# Design review: a minibinder against a Streptomyces protein phosphatase 2C domain-containing protein

Target sequence: MPDTVLEGGRFGGSTLRAVSQRGDSARYRGEARRDALLVKRFGAGEDGIVLVATATGARACPEAHRAATEAVRSIAAAVGRSHRRLADDIRAARRGDLKSGLHRLTDRTLGRLRAAAAERGLAPEEYTASLRCLLLPTDAQCRTRVFFGAGEGGLFRLRGGELRDIEPEVPTDGQPRSGPEAGALTLDPGIGRPPSPYAPVEEPRREPFRFHASIARSGDVLLLCGTGLAEPLRGSPPLASRLAEEWSAPEPPGLAAFLATSQTRVKGYADDRTLAAVWER

Starting binder: MSKREKVLKFLEEHKDEFYKWLKEFGAEDDLNEAVMFFYSFAFDNGYYADDDAEDYIKILIRKLLKKEKKR

Predicted structure:
Amino acid sequence: MPDTVLEGGRFGGSTLRAVSQRGDSARYRGEARRDALLVKRFGAGEDGIVLVATATGARACPEAHRAATEAVRSIAAAVGRSHRRLADDIRAARRGDLKSGLHRLTDRTLGRLRAAAAERGLAPEEYTASLRCLLLPTDAQCRTRVFFGAGEGGLFRLRGGELRDIEPEVPTDGQPRSGPEAGALTLDPGIGRPPSPYAPVEEPRREPFRFHASIARSGDVLLLCGTGLAEPLRGSPPLASRLAEEWSAPEPPGLAAFLATSQTRVKGYADDRTLAAVWER
Amino acid sequence: MSKREKVLKFLEEHKDEFYKWLKEFGAEDDLNEAVMFFYSFAFDNGYYADDDAEDYIKILIRKLLKKEKKR
């Protein structure tokens, strides 16, 4: 398993750079990267889509990288089978159909992880991963960029020298009708499993589906990342300023420069880093 | 304030800028595209337009597009 995966390419006149790299925390413990990254093109021209899929295996998961790898491979297969329909929904601006379709594909992928957990004799929460994706049409006339997934991470946009957190809010309507609190209805988060045979069976917590369709403007840089970069970006103004300065250049960085910037150390942050950035023409 | 009142207020405050942006991309001629542009525009301006308000958003945008065609 390599410590670093680095991808680059062009689509519709725009430039993609992506990396997943093992952090110092995992390196010092002799552990594999728990993040996964997959970049794949399906089709070309008006019917083409580039998928960027990122996943982070849960910290409590004994096989975190395997869960993350399975998640990105599964969503890639699902998107590939549906790519012409997805491209058409984007081109025709059928936002509701697009959102509903991606929701079903995401649920199916995460359902496959739950099935794999059962096959391994694991509880569902012991074999899970976040899954966060971009759909990037290859049609040069299409400026629509689609984010979808489940779980924590970051979605940022650099525009006019300003790096802005554009992570969509989680809709409250997507929560179970039984309560207002999302997935954390235990009165005390420190309480373990219910000990009583009379306690109701608790359902595993599910991360709500997230969706955002944005219209790219020339000069934008769209950044999708896992928590390993999102947390230091939110917590370190110097890091955010450096990315904004370096990635606002008229030309996209080459792969080596992109990697070097993505590796900027921030004291107190040592997780794996997974990110994909799109420079819009 | 209700979801509908929030959308109406936001659109009234930004409609000239929004329509100008639609014209820049030629999106003023397709209601579905204009609605997708609206969600992106609203988000860019710090407003999370709720998905369950989409039918009302379509009504408002249709009215805006019709009004602007009259000039």

Nothing here is measured: all structures and binding effects are computational predictions.

## 1. Asn32 to Asp

When introduced into this binder, Asn32 to Asp is predicted to impair binding severely. Asn32, in helix 2, rests against target Ala93, whereas the variant finds no reliable placement. That small contact does not explain so large a loss. The starting binder remains the working design.

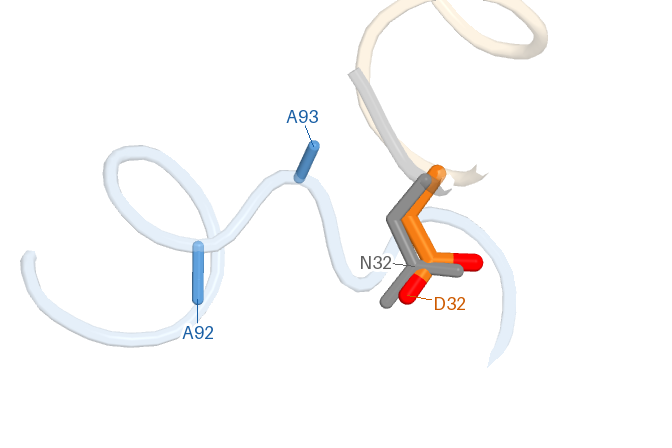
Asn32 to Asp beside target Ala92 and Ala93, with the old side chain gray, the new one orange and target residues blue. Each close-up shows one of several predicted models, with close polar atoms joined by dashes; the discussion ignores those that don't recur across predictions.

## 2. Glu33 to Gln

Incorporating Glu33 to Gln is expected to boost affinity. Glu33, in helix 2, only grazes target Ala93. Gln packs against it and hydrogen-bonds to the backbone of target Arg91, probably because its amide can donate a bond that a carboxylate cannot. Binder Phe43 also gains a backbone hydrogen bond to target Arg164. The swap is kept.

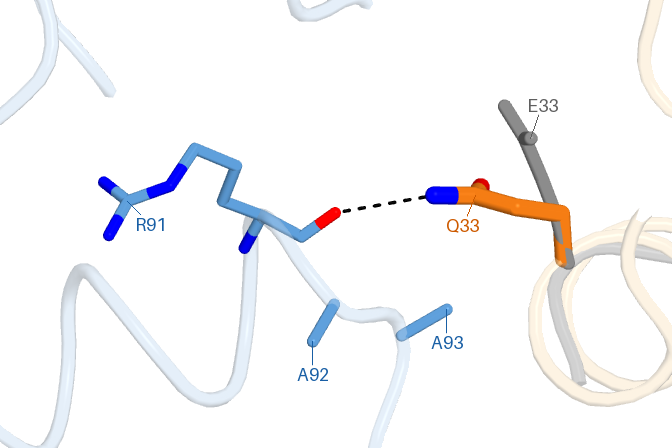
Glu33 to Gln beside target Arg91, Ala92 and Ala93.

## 3. Met36 to Tyr, Tyr48 to His

With Met36 to Tyr and Tyr48 to His, the predicted interface is far worse than the working design's. Met36, in helix 2, lies against target Ala93, Arg95 and Ala213, and loop residue Tyr48 meets target Glu169. The variant has no dependable bound arrangement, so the cause is unclear, and both swaps are dropped.

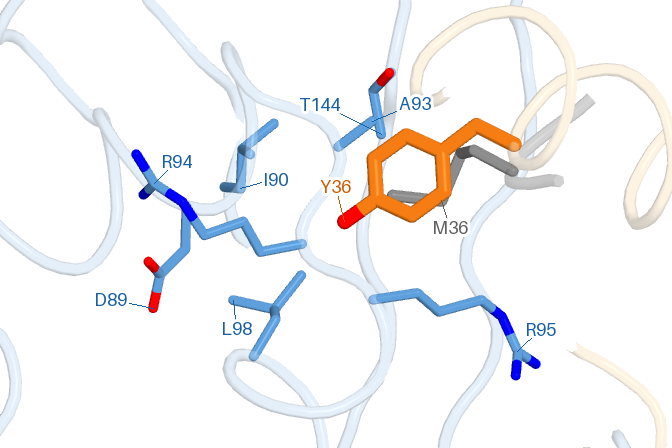
Met36 to Tyr among target Ile90, Ala93, Arg95 and Leu98.

## 4. Phe37 to Met, Asp44 to Ser

With Phe37 to Met and Asp44 to Ser, the modelled grip is much looser than before. In the working design's helix 2, Phe37 covers target Ile215 and Asp44 forms salt bridges with target Arg157 and Arg159. The variant does not dock convincingly and is dropped. Losing Asp44's charge is a plausible cause, though Met37 may contribute.

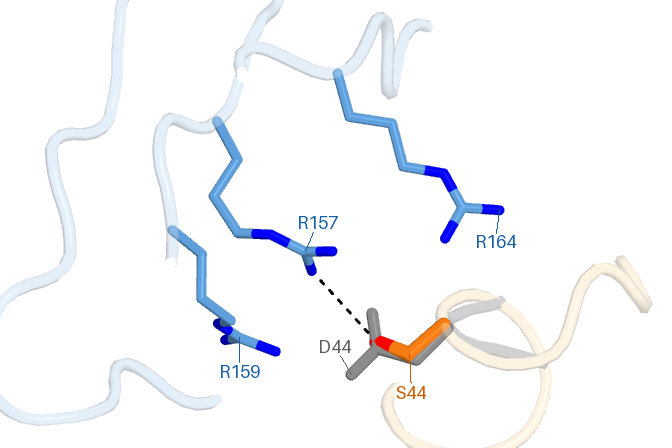
Asp44 to Ser beside target Arg157, Arg159 and Arg164.

## 5. Asn32 to Phe, Gln33 to Ala

The swaps here are Asn32 to Phe and Gln33 to Ala: predicted binding worsens. Phe32 meets target Ala93, as Asn did, without finding new partners. Ala33 cannot hydrogen-bond to the target's Arg91 backbone and scarcely reaches Ala93, which may explain the decline. Neither is retained.

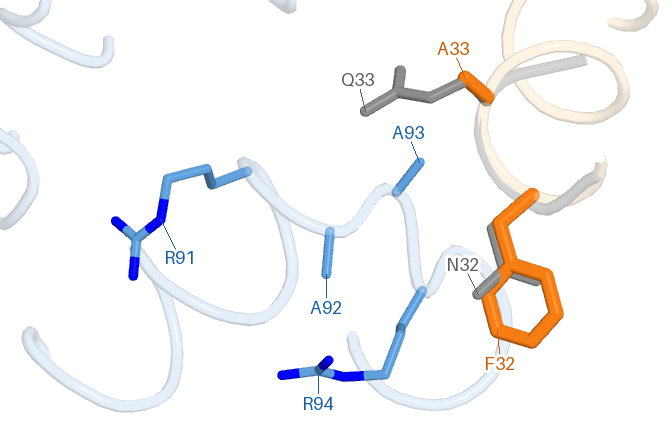
Asn32 to Phe and Gln33 to Ala along target Arg91 through Arg94.

## 6. Ser40 to Asp, Phe43 to His

Given Ser40 to Asp and Phe43 to His, the variant is expected to far surpass the working design in binding. Both sit in helix 2. Asp40 preserves serine's packing against target Ser214 and Ile215 and its hydrogen bond to the Ile215 backbone, and adds one to target His212. His43 stays against target Ile166 and His212, trading contact with Arg164 for a hydrogen bond to the Ile166 backbone. Binder Glu24 and Phe25 also engage target Arg217. Better polar pairing probably helps, though the credit cannot be divided. Both swaps carry forward.

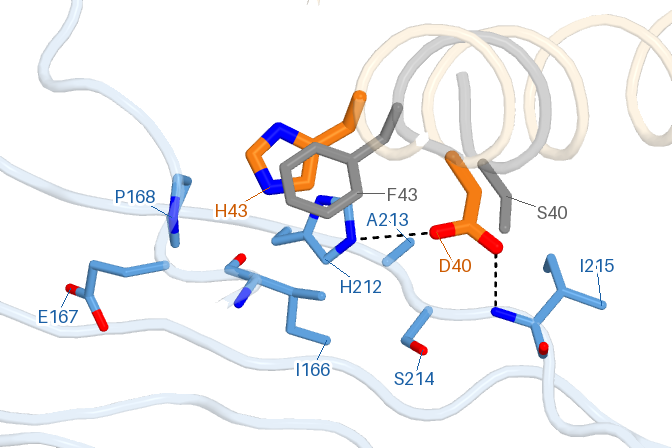
Ser40 to Asp and Phe43 to His near target Ile166, His212, Ser214 and Ile215.

## 7. Phe37 to Asp, Asp40 to Lys

When introduced together, Phe37 to Asp and Asp40 to Lys are predicted to impair binding greatly. No credible complex emerges. Asp37 would put a charge against the target's hydrophobic Ile215, and Lys40 would replace the partner of target His212 with a long cation near Arg157. Either could be responsible, and both are discarded.

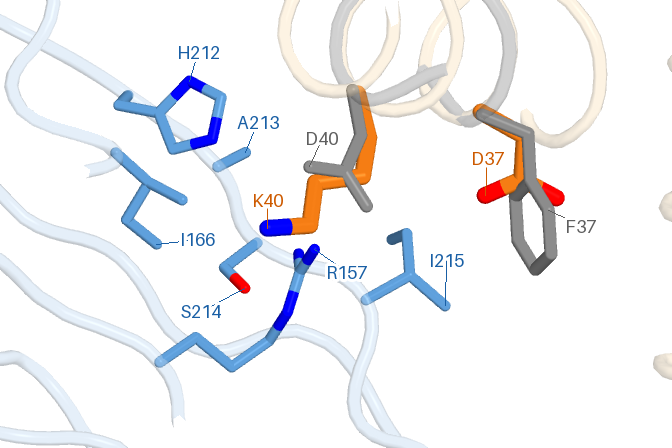
Phe37 to Asp and Asp40 to Lys, laid onto the earlier design's pose, near target Arg157, His212 and Ile215.

## 8. Met36 to Trp, Tyr48 to His

Incorporating Met36 to Trp and Tyr48 to His is expected to reduce affinity. Trp36 reaches further than Met, adding target Ile90, Leu98, Thr144 and Ile215. However, His48 lets go of target Glu169, binder Gln33 leaves target Ala93, and binder Glu54 loses its salt bridge to target Arg95. The extra packing apparently cannot offset these losses, so the working design stands.

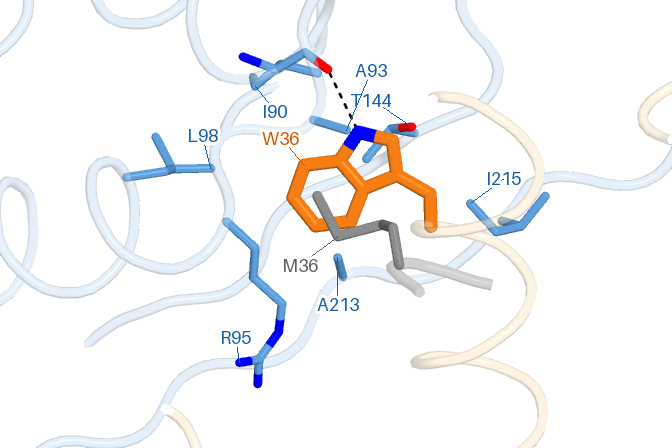
Met36 to Trp among target Ile90, Leu98, Thr144 and Ile215.

## 9. His43 to Phe, Arg62 to Lys

With His43 to Phe and Arg62 to Lys, the computed interface is worse than the working design's. Position 62, in helix 3, makes no lasting contact either way, so position 43 is the likelier cause. Phe keeps the packing but loses the hydrogen bond to the target's Ile166 backbone, while binder Glu24 and Phe25 release target Arg217. Neither swap is kept.

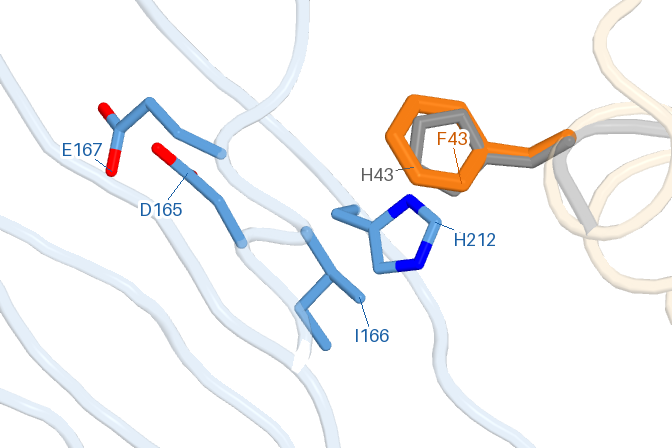
His43 to Phe near target Ile166 and His212, with the old binder laid onto the new pose.

## 10. His43 to Tyr

The His43 to Tyr variant's predicted grip is looser than before. Tyr lies against target Pro168 and His212 but loses both the packing and the hydrogen bond at Ile166. The smaller, polar imidazole seems to fit better, and His43 stays.

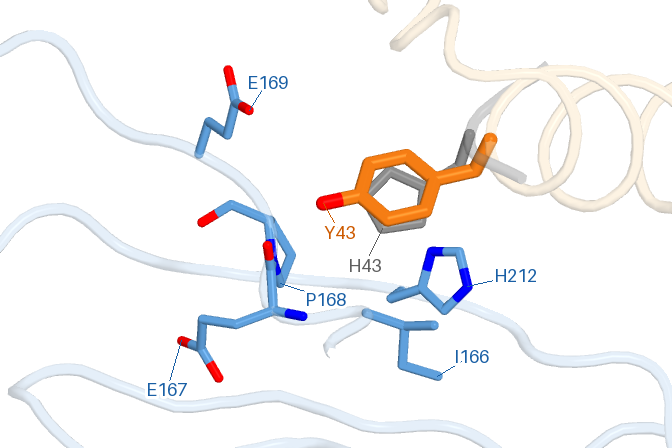
His43 to Tyr near target Ile166, Pro168 and His212.

## 11. Asp51 to Gln

The swap here is Asp51 to Gln: predicted binding roughly holds. Loop residue Asp51 forms salt bridges with target Arg95 and Lys99, while Gln hydrogen-bonds to Arg95 and touches target Pro168. These contacts, plus new hydrogen bonds from binder His43 and Tyr48, may compensate for the lost charge. The working design keeps Asp51.

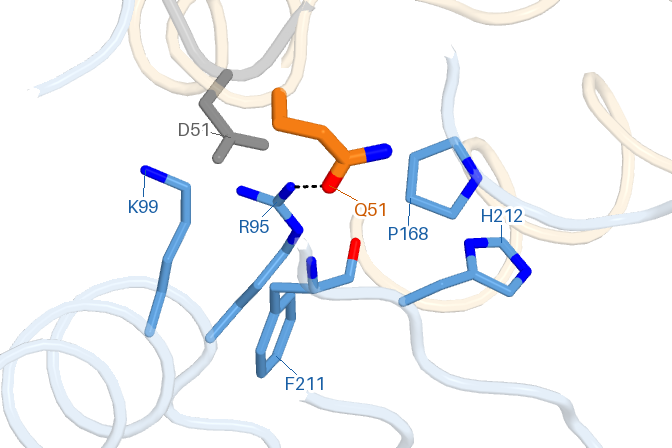
Asp51 to Gln near target Arg95, Lys99 and Pro168, with the old binder laid onto the new pose.

## 12. Phe37 to Leu, Tyr39 to Ser

Given Phe37 to Leu and Tyr39 to Ser, the variant is expected to fall short of the working design in binding. Both helix 2 positions keep their target partners: Leu37 meets Ile215, and Ser39 even hydrogen-bonds to Arg95. Yet binder Trp21 leaves Ile215, and binder Asp51 loses its Arg95 salt bridge. The smaller side chains may support neighboring contacts less well, and both are dropped.

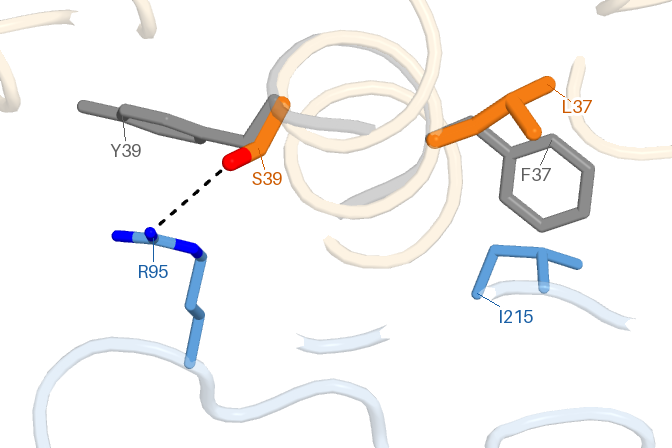
Phe37 to Leu and Tyr39 to Ser with target Ile215 and Arg95.

## 13. Tyr39 to Lys

When introduced into this binder, Tyr39 to Lys is predicted to impair binding. Lys still lies along target Arg95 but replaces an aromatic ring with a positive charge, which probably repels it. Binder Glu24 also loses its salt bridge to target Arg217. Tyr39 remains.

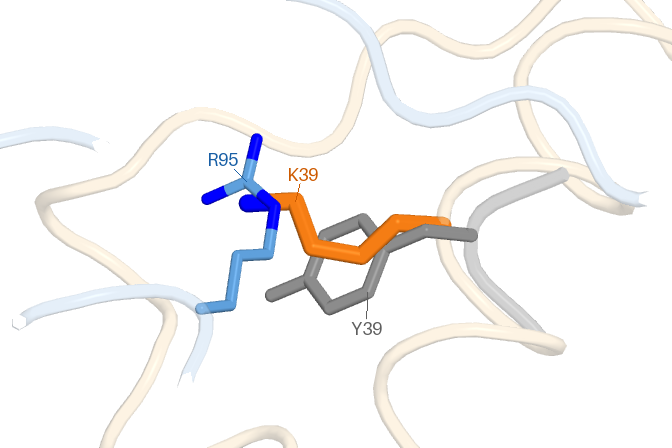
Tyr39 to Lys beside target Arg95.

## 14. Gln33 to Asp, Tyr48 to Lys

Incorporating Gln33 to Asp and Tyr48 to Lys is expected to reduce affinity. Lys48 maintains contact with target Glu169 and adds a hydrogen bond to the Glu167 backbone. Asp33, shorter than Gln and lacking its donor, loses the bond to the target's Arg91 backbone and is the likelier liability. Neither carries forward.

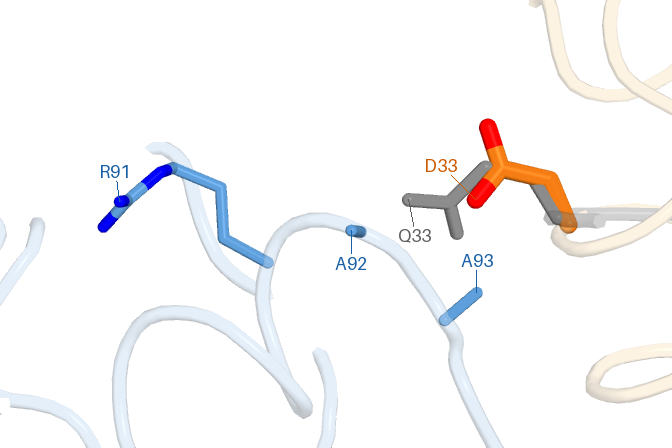
Gln33 to Asp beside target Arg91, Ala92 and Ala93.

## 15. Phe37 to His, Glu54 to Phe

With Phe37 to His and Glu54 to Phe, the predicted interface is better than the working design's. His37 still covers target Ile215. In helix 3, Phe54 exchanges a salt bridge with target Arg95 for packing, plausibly because aromatic rings pair well with arginine. Binder Asp44 gains a salt bridge to target Arg164, although binder Trp21 withdraws from target Ile215 and Arg217. Both swaps are kept, with their separate contributions unresolved.

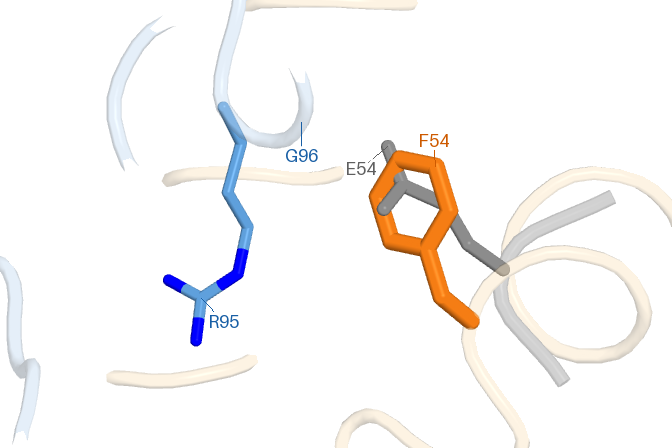
Glu54 to Phe beside target Arg95 and Gly96.

## 16. Phe25 to Leu, Asp52 to Leu

With Phe25 to Leu and Asp52 to Leu, the modelled grip is far looser than before. Phe25, in helix 1, presses against target Ile215 and Arg217, which Leu hardly reaches. Loop position 52 goes from no stable contact to brushing target Asp173. Binder Asp40 also loses a salt bridge to target Arg157 present in the working design. Lost aromatic packing is a reasonable explanation, though Leu52 could disturb the loop. Both are discarded.

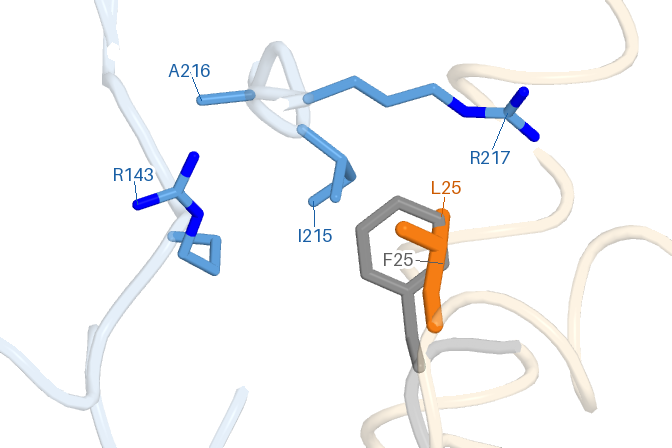
Phe25 to Leu near target Arg143, Ile215 and Arg217.

## 17. Asn32 to Asp

The swap here is Asn32 to Asp, now in the updated working design: predicted binding is about unchanged. Asp rests against target Ala93 as Asn does, while binder His43 loses its packing against target Ile166. The contrast with variant 1 suggests that the intervening swaps make this change tolerable. Asn32 is retained.

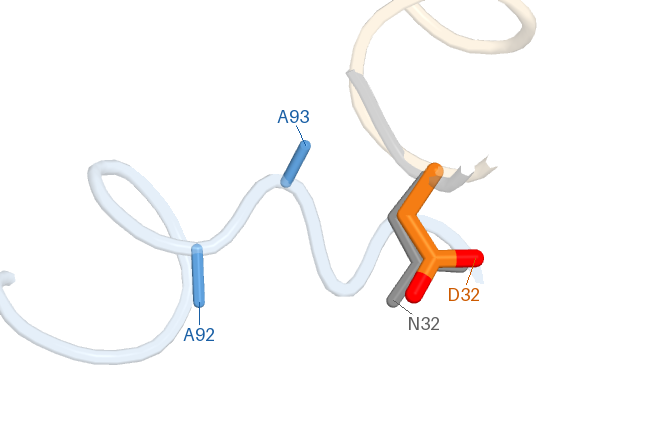
Asn32 to Asp beside target Ala92 and Ala93.

## What this target wants from a binder

The best design is variant 15, predicted to bind far better than the start. It carries Glu33 to Gln, Phe37 to His, Ser40 to Asp, Phe43 to His and Glu54 to Phe.

Final binder: MSKREKVLKFLEEHKDEFYKWLKEFGAEDDLNQAVMHFYDFAHDNGYYADDDAFDYIKILIRKLLKKEKKR

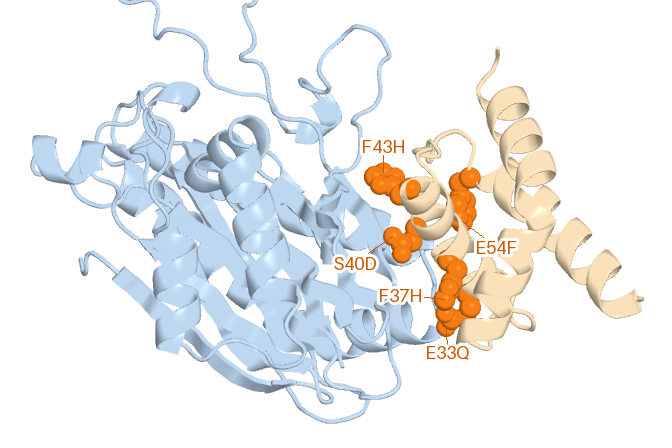
The final complex, with the target pale blue, the binder pale orange and side chains that differ from the start as orange spheres.

The predictions favor an interface centered on binder helix 2. Acidic side chains at 40 and 44 complement the target's Arg157, Arg159 and Arg164 cluster, with Asp40 also bonding to target His212 and the Ile215 backbone. Position 33 suits an amide that reaches the target's Arg91 backbone, and 43 suits histidine against target Ile166 and His212.

Around these, the best design places rings at 25 and 37 against target Ile215, and at 48 against target Glu169. It surrounds target Arg95 with Met36, Tyr39, Asp51 and Phe54. Position 51 tolerates Gln, while Asp at 32 depends on the surrounding design.

The predictions disfavor Lys at 39, Tyr at 43 and an acid at 33. Bulky aromatics at 36, Asp at 37, Lys at 40, Ser at 44, His at 48 and Leu at 25 also warrant caution, although that evidence comes only from paired swaps.